Nanobody variants against a PEGA domain-containing protein

A histidine in a short loop between two strands is the landmark of this site on a PEGA domain-containing protein from Rhodocyclales. All structures and binding effects here are model predictions, and experiments might show otherwise.

Target sequence: MLSLAGAPGSAAHAAPSRAFPEDARKTTMTFASAGTVLVDDEPASLSPGAQIRNTYNRIVLPSHIRGEYKVRVKFDKHGQIHRVWILTPEEAAIPDPKR

Starting nanobody: EVQLVESGGGLVQPGGSLRLSCAASGFTFSNFIMGWFRQAPGQEREFVALIRGREGTTDYSDSAKGRFTISRDNAKNTVYLQMNSLKPEDTGVYFCAAGYLGSDGTDPENVVYWGQGTQVTVSS

A model of the two together, with the target as the first chain:
């Protein structure tokens, strides 16, 4: 079994960040009571298979999140929220990919 | 299937007016920012106007401000562009555009769905 332990003195703060799909765009999301979600202050709905990932890249339930966050988001073809990544400050500073 | 179908283009003299319409189908109209872009021969598509979903806030290019008005009718799934005081510089193909919430709707790279376009020609 291969272990990926870092060397003594390695900068864990410089560890590789997670990758985002090219079509995952930065925006602001607000998570409110009763599963209410806003994208850029406009009401939006989650798709049936929507996934929200926190800054540790773990899936979290919408009901466990409150407040306003910088995110990257993918929508489905009907305009529903399908994938969400809550961003660290470092990730939020990275511009959207060129096309 | 998603369709955006523009109409209302034509030939008009300087100072004239036209009203463009864009009928949308195949997606939930209120979930999208709707807008208009235009393209003159040999030029890139340029932003003209957008209108956001629920609150209906609008934004216009500098060339459109004061002369053009964007509106939407959610009952008819239609977005309109009223163009007044038309100038020869307004000549081009006008495209209806739909973008996701939270995107910069003024950037054509963010457009999810495009219409086929309708020709507007302003000439004496």
């Amino acid at each position: 079994m291969l272990s990926l332990a870092g060397a003594p003195g390695s900068a864990a703060h410089a560890a590789p960040s997670r990758a985002f799909p090219e079509d995952a765009r930065k925006t602001t999301m607000t998570f409110a009571s009763a599963g209410t979600v806003l994208v850029d202050d406009e009401p939006a709905s989650l798709s049936p298979g929507a996934q929200i990932r926190n800054t540790y890249n773990r899936i979290v339930l919408p009901s466990h999140i409150r407040g306003e966050y910088k995110v990257r988001v993918k929508f489905d073809k009907h305009g529903q929220i399908h994938r969400v990544w809550i961003l660290t400050p470092e990730e939020a500073a990275i511009p959207d990919p060129k096309r | 299937e998603v369709q955006l179908v523009e109409s209302g283009g034509g030939l008009v003299q300087p100072g004239g007016s036209l009203r463009l319409s864009c009928a949308a189908s195949g997606f939930t109209f209120s979930n999208f920012i709707m807008g208009w872009f235009r393209q003159a021969p040999g030029q890139e598509r340029e932003f003209v106007a957008l209108i956001r979903g629920r609150e209906g806030t609008t934004d216009y290019s500098d060339s459109a401000k004061g002369r053009f008005t964007i509106s939407r009718d959610n009952a008819k799934n239609t977005v309109y562009l009223q163009m007044n005081s038309l100038k020869p510089e307004d000549t081009g193909v006008y495209f209806c555009a739909a973008g996701y919430l939270g995107s910069d709707g003024t950037d054509p790279e963010n457009v999810v769905y495009w219409g086929q376009g309708t020709q507007v020609t302003v000439s004496s």

Numbering is sequential along each chain, not by an antibody scheme. At the start, the binder's CDR1 meets target His78 and Gly79 through Asn31 and Phe32, while Arg54 in CDR2 rests on target Pro43. In CDR3, Tyr100 lies against target Phe75 and Gly79, and Leu101 against target Val39, Glu42 and Ala44. Each candidate is built on the working design, the best so far.

Candidate 1. With Gly102Lys, the binder is predicted to hold the target more loosely. Gly102 in CDR3 grazes target Thr27, Val39 and Asp40, and the lysine variant has no reliable pose. There may be too little room for a long side chain.

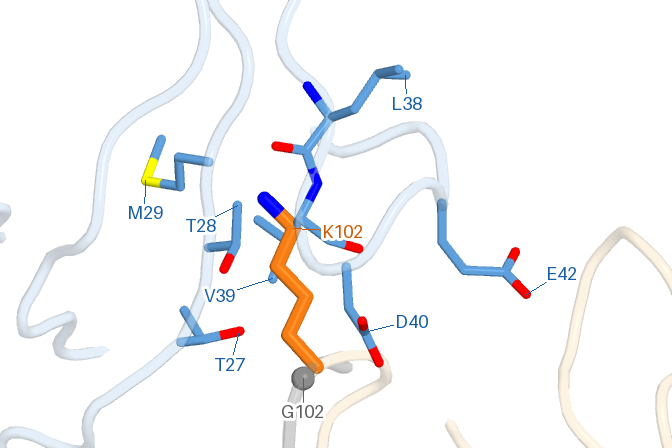
Gly102Lys overlaid on the earlier pose, with the old residue gray, the new one orange, and target residues including Thr27, Val39 and Asp40 blue. Each close-up shows one of several predicted models, with close polar atoms joined by dashes; the discussion ignores those that don't recur across predictions.

Candidate 2. Given Phe27Tyr + Gly53Asp, the variant is expected to fall short of the working design. Phe27 in CDR1 brushes target Lys77, and Gly53 in CDR2 brushes target Glu42. The variant cannot be placed confidently. Aspartate might repel Glu42, but neither mutation is tested alone.

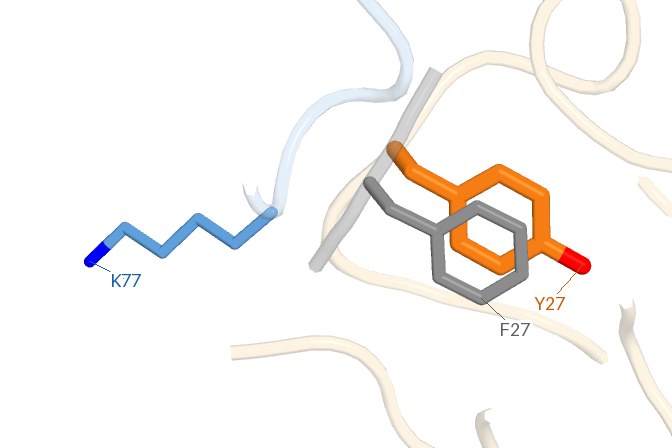
Phe27Tyr overlaid on the earlier pose, beside target Lys77.

Candidate 3. According to the prediction, Asn110Ser binds about as well as the working design, which stays unchanged. Asn110 in CDR3 hydrogen-bonds to target Arg25, whereas serine makes no lasting contact. That bond appears dispensable.

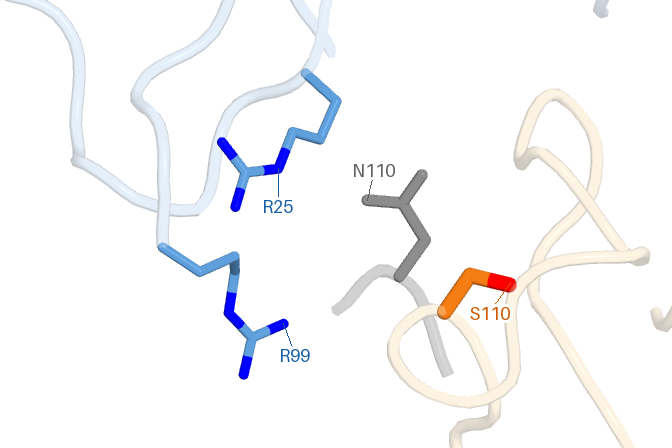
Asn110Ser with target Arg25 and Arg99.

Candidate 4. If the binder takes Tyr100Leu, the complex is expected to form less readily. Tyrosine covers target Phe75 and Gly79, while leucine leaves the pose uncertain. A flat ring probably fits this surface better than a shorter, branched side chain.

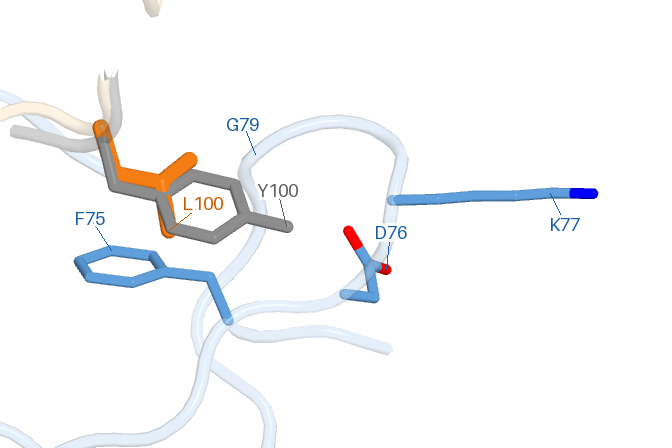
Tyr100Leu overlaid on the earlier pose, near target Phe75, Asp76 and Gly79.

Candidate 5. Bearing Asn110Pro, the binder is predicted to bind less strongly. No dependable pose emerges. Since serine gives up the bond to target Arg25 without evident cost, the likelier problem is proline's restriction of the CDR3 backbone.

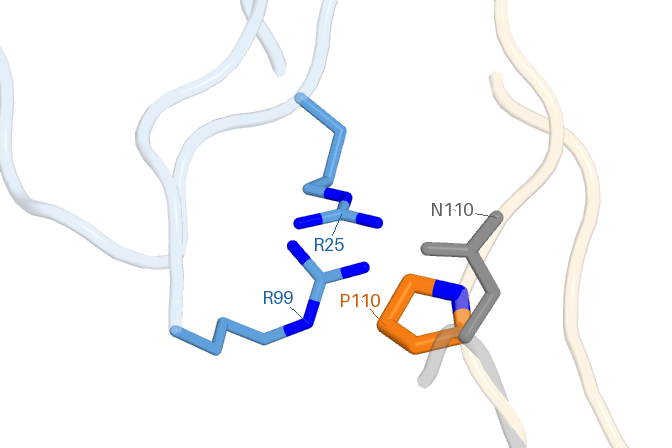
Asn110Pro overlaid on the earlier pose, with target Arg25 and Arg99.

Candidate 6. Introduced together, Leu101Phe + Tyr113Trp are a setback for predicted binding. Leu101 fits against target Val39, Glu42 and Ala44, and Tyr113 in CDR3 hydrogen-bonds to the backbone of target Lys77. The variant's placement is uncertain, and added bulk at either position could be responsible.

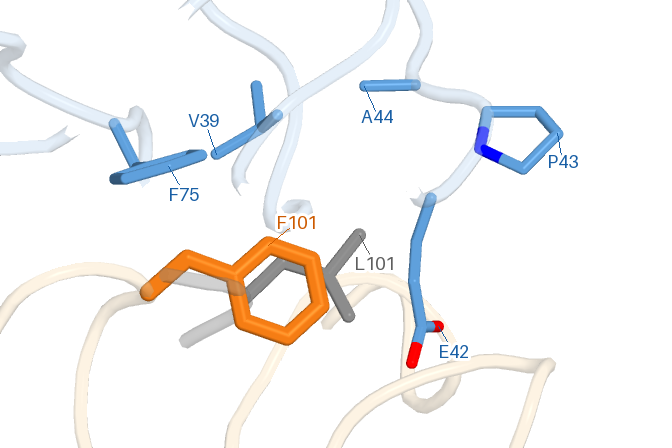
Leu101Phe among target Val39, Glu42, Ala44 and Phe75.

Candidate 7. With Gly102Leu, modelled binding is looser. The glycine's light touch on target Thr27, Val39 and Asp40 gives way to an unresolved pose. An uncharged side chain now loses as lysine does, suggesting a need for small size or glycine's backbone freedom.

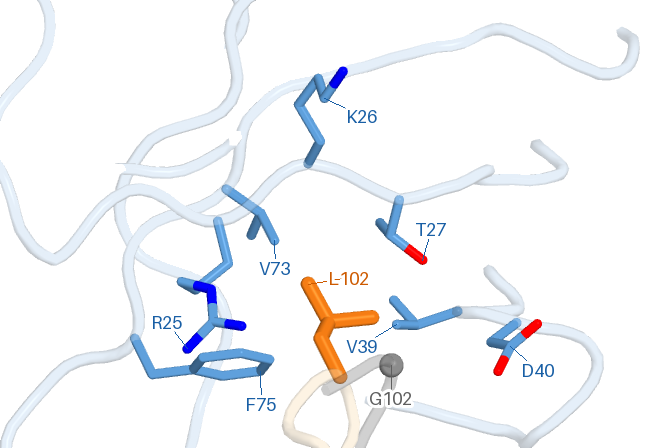
Gly102Leu near target Thr27, Val39, Asp40 and Phe75.

Candidate 8. Given Phe27Thr + Arg54Ile, the variant is expected to surpass the working design, and both mutations are carried forward. Binder Thr27 trades a faint contact with target Lys77 for a hydrogen bond to the His78 backbone, and the backbone of binder Gly26 gains a bond to His78 too. Ile54 only skims target Pro43, and Leu101 loses its packing against target Val39 and Glu42. The new bonds plausibly outweigh these losses, though neither mutation can be credited alone.

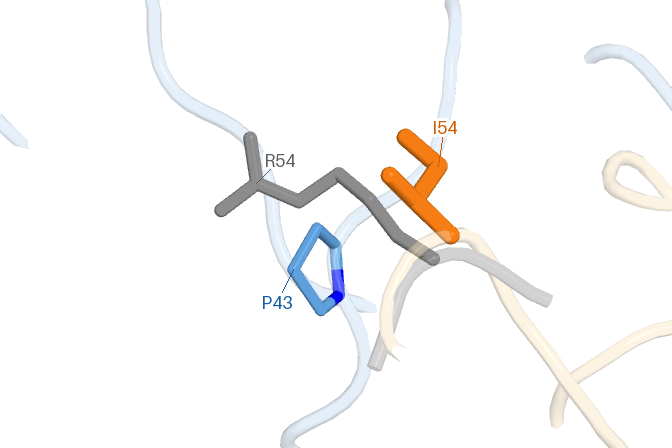
Arg54Ile beside target Pro43, with the old binder overlaid on the new pose.

Candidate 9. By the prediction, Arg52Lys binds better and becomes the working design. In CDR2, lysine keeps arginine's packing against target Glu42 but loses the salt bridge, while Leu101 regains target Val39. The slimmer tip may let the loops settle more favorably.

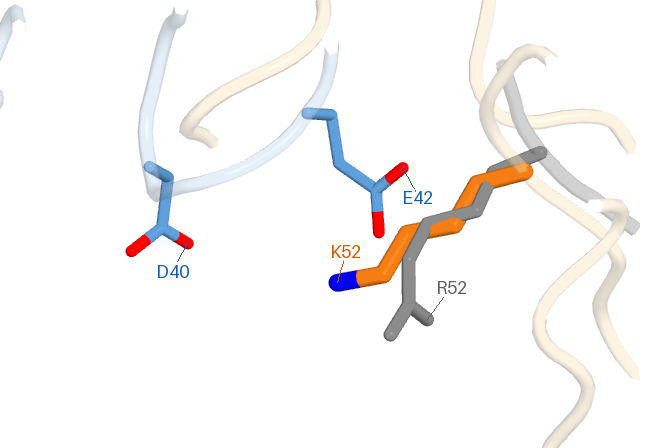
Arg52Lys with target Asp40 and Glu42.

Candidate 10. If the binder takes Thr57Asp, the complex is predicted to form less readily. Thr57 in CDR2 hydrogen-bonds to target Glu42, whereas aspartate puts a second negative charge beside it. Repulsion probably outweighs a new bond from binder Asn110 to target Arg99.

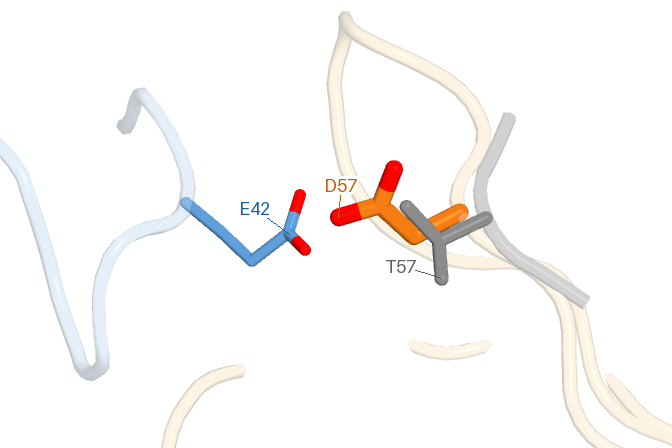
Thr57Asp beside target Glu42.

Candidate 11. Bearing Phe32Thr, the binder is computed to bind far less strongly. The phenyl ring lies against target His78 and Gly79, and the threonine variant finds no convincing pose. A small polar side chain presumably cannot replace that broad contact.

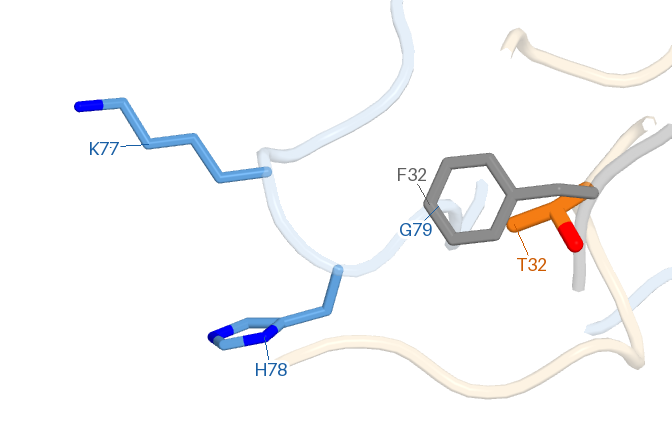
Phe32Thr with target Lys77, His78 and Gly79.

Candidate 12. Introduced into this binder, Leu101Asp is a large setback for predicted binding. Leucine makes a nonpolar contact with target Val39, and with aspartate the pose is undetermined. Burying a carboxylate there, near target Glu42, is likely to be costly.

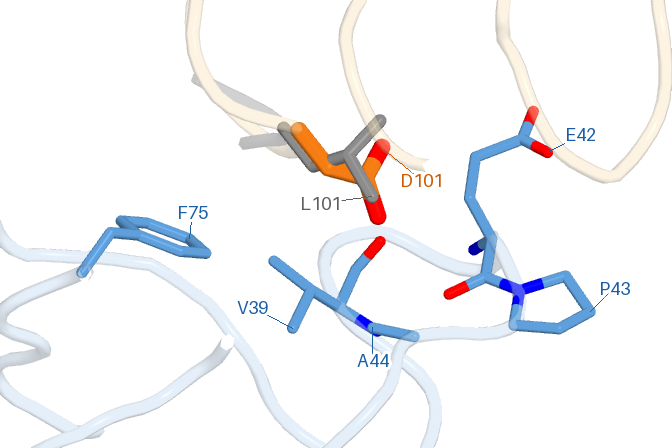
Leu101Asp overlaid on the earlier pose, near target Val39, Glu42 and Ala44.

Candidate 13. With Glu55Ser, predicted binding is tighter, and the mutation joins the working design. Glu55 in CDR2 has no persistent target contact, while serine hydrogen-bonds to target Glu42. Both the new hydroxyl donor and the removal of a nearby negative charge may help.

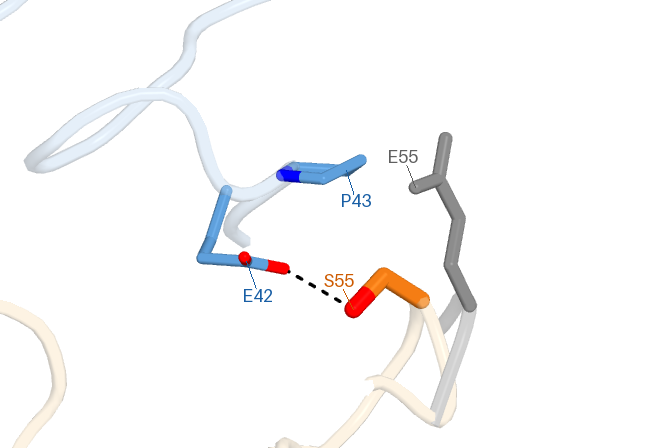
Glu55Ser with target Glu42 and Pro43.

Candidate 14. Given Asn31Leu + Tyr100Leu, binding is expected to fall below that of the working design. Leu31 keeps target Gly79 and reaches Ser45 and Gln80, but lacks asparagine's bond to the His78 backbone. Leu100 retains target Phe75 but loses Gly79 and the bond tyrosine now makes to the Asp76 backbone. Binder Gly26 also loses its bond to His78. The extra packing seems a poor exchange, although the share due to Asn31Leu is unknown.

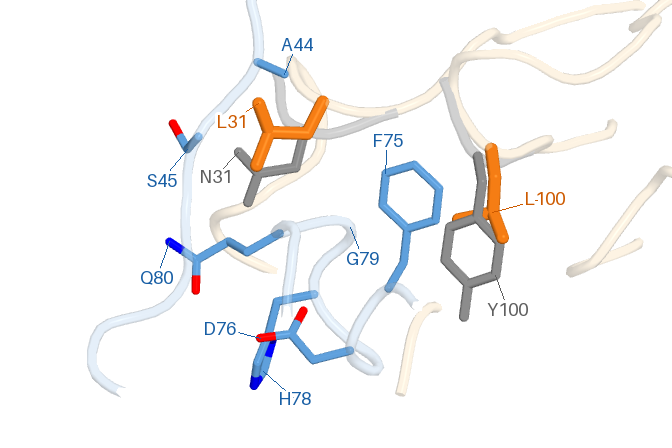
Asn31Leu + Tyr100Leu among target Ser45, Phe75, Asp76, His78, Gly79 and Gln80.

Candidate 15. According to the prediction, Phe32Thr, now alongside Ser55, binds far worse than the working design. Without the ring against target His78 and Gly79, the pose is again unreliable. The added CDR2 bond apparently cannot compensate.

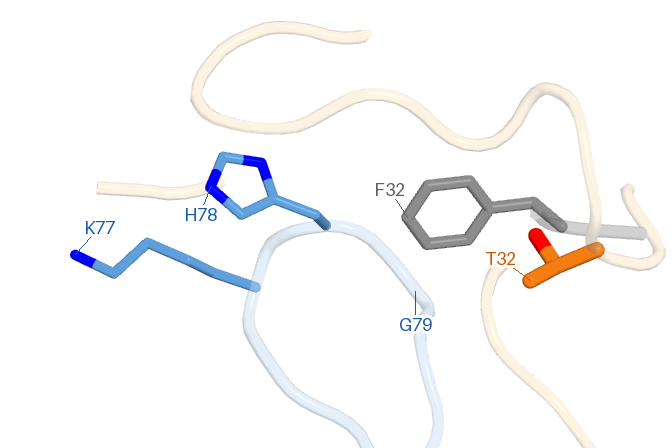
Phe32Thr beside target Lys77, His78 and Gly79.

Candidate 16. If the binder takes Lys52Arg + Ser55Asp, the complex is expected to form far less readily. Lys52 and Ser55 both engage target Glu42, and the variant has no trustworthy placement. It reverses candidate 9 and swaps a hydrogen-bond donor for an acid, so both mutations may contribute.

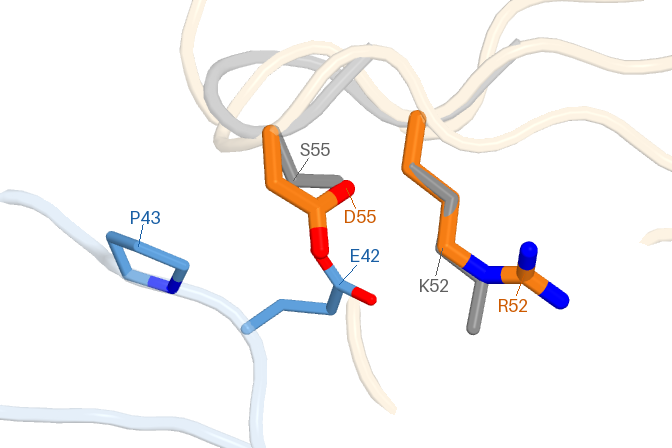
Lys52Arg + Ser55Asp overlaid on the earlier pose, with target Glu42 and Pro43.

Candidate 17. Bearing Asp107Leu, the binder is predicted to bind less strongly. Neither residue at this CDR3 position touches the target consistently, so the contacts do not explain the result.

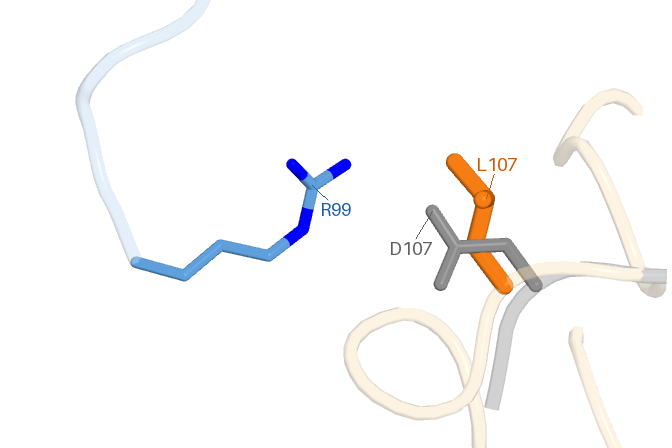
Asp107Leu with target Arg99.

Candidate 18. Introduced here, Gly102Arg is a setback for modelled binding. Where glycine skims target Thr27, Val39 and Asp40, arginine presses against target Phe75 and Arg25, bringing two positive charges together. Repulsion may add to the cost, but the losses with lysine and leucine point to size or backbone shape as the shared cause.

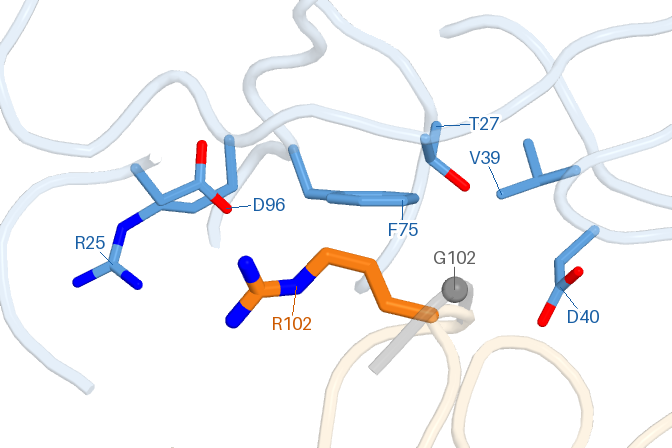
Gly102Arg near target Arg25, Thr27, Val39, Asp40 and Phe75.

The best design overall is candidate 13, carrying Phe27Thr + Arg52Lys + Arg54Ile + Glu55Ser. It is predicted to bind far better than the start, and its interface is modelled with confidence.

Final sequence: EVQLVESGGGLVQPGGSLRLSCAASGTTFSNFIMGWFRQAPGQEREFVALIKGISGTTDYSDSAKGRFTISRDNAKNTVYLQMNSLKPEDTGVYFCAAGYLGSDGTDPENVVYWGQGTQVTVSS

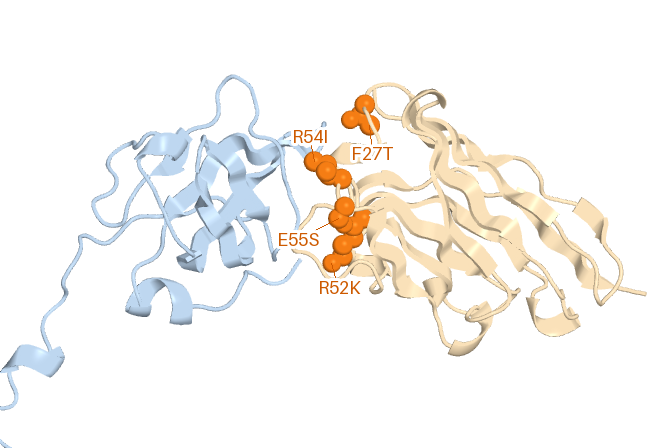
The final complex, with the target pale blue, the binder pale orange and the side chains that differ from the start as orange spheres.

Around target His78, the predictions favor an aromatic ring supported by hydrogen bonds. Binder Phe32 covers His78 and Gly79, while the Gly26 backbone, Thr27 and Asn31 bond to the histidine residue. Binder Tyr113 bonds to the backbone of neighboring target Lys77.

At target Phe75 and Val39, they favor a ring at binder position 100 and an aliphatic side chain at 101. Tyr100 also bonds to the target Asp76 backbone, and Leu101 extends to target Glu42 and Ala44. Toward the edges, binder Ile54 rests on target Pro43, and the Glu109 backbone bonds to target Arg99. Facing target Glu42, the preferred CDR2 has lysine at 52 and small hydroxyl side chains at 55 and 57.

The predictions argue against acids near target Glu42 or at binder position 101, removal of the rings at 32 and 100, bulky replacements for Gly102, and proline at 110. They also prefer aspartate to leucine at 107, even without a steady contact there.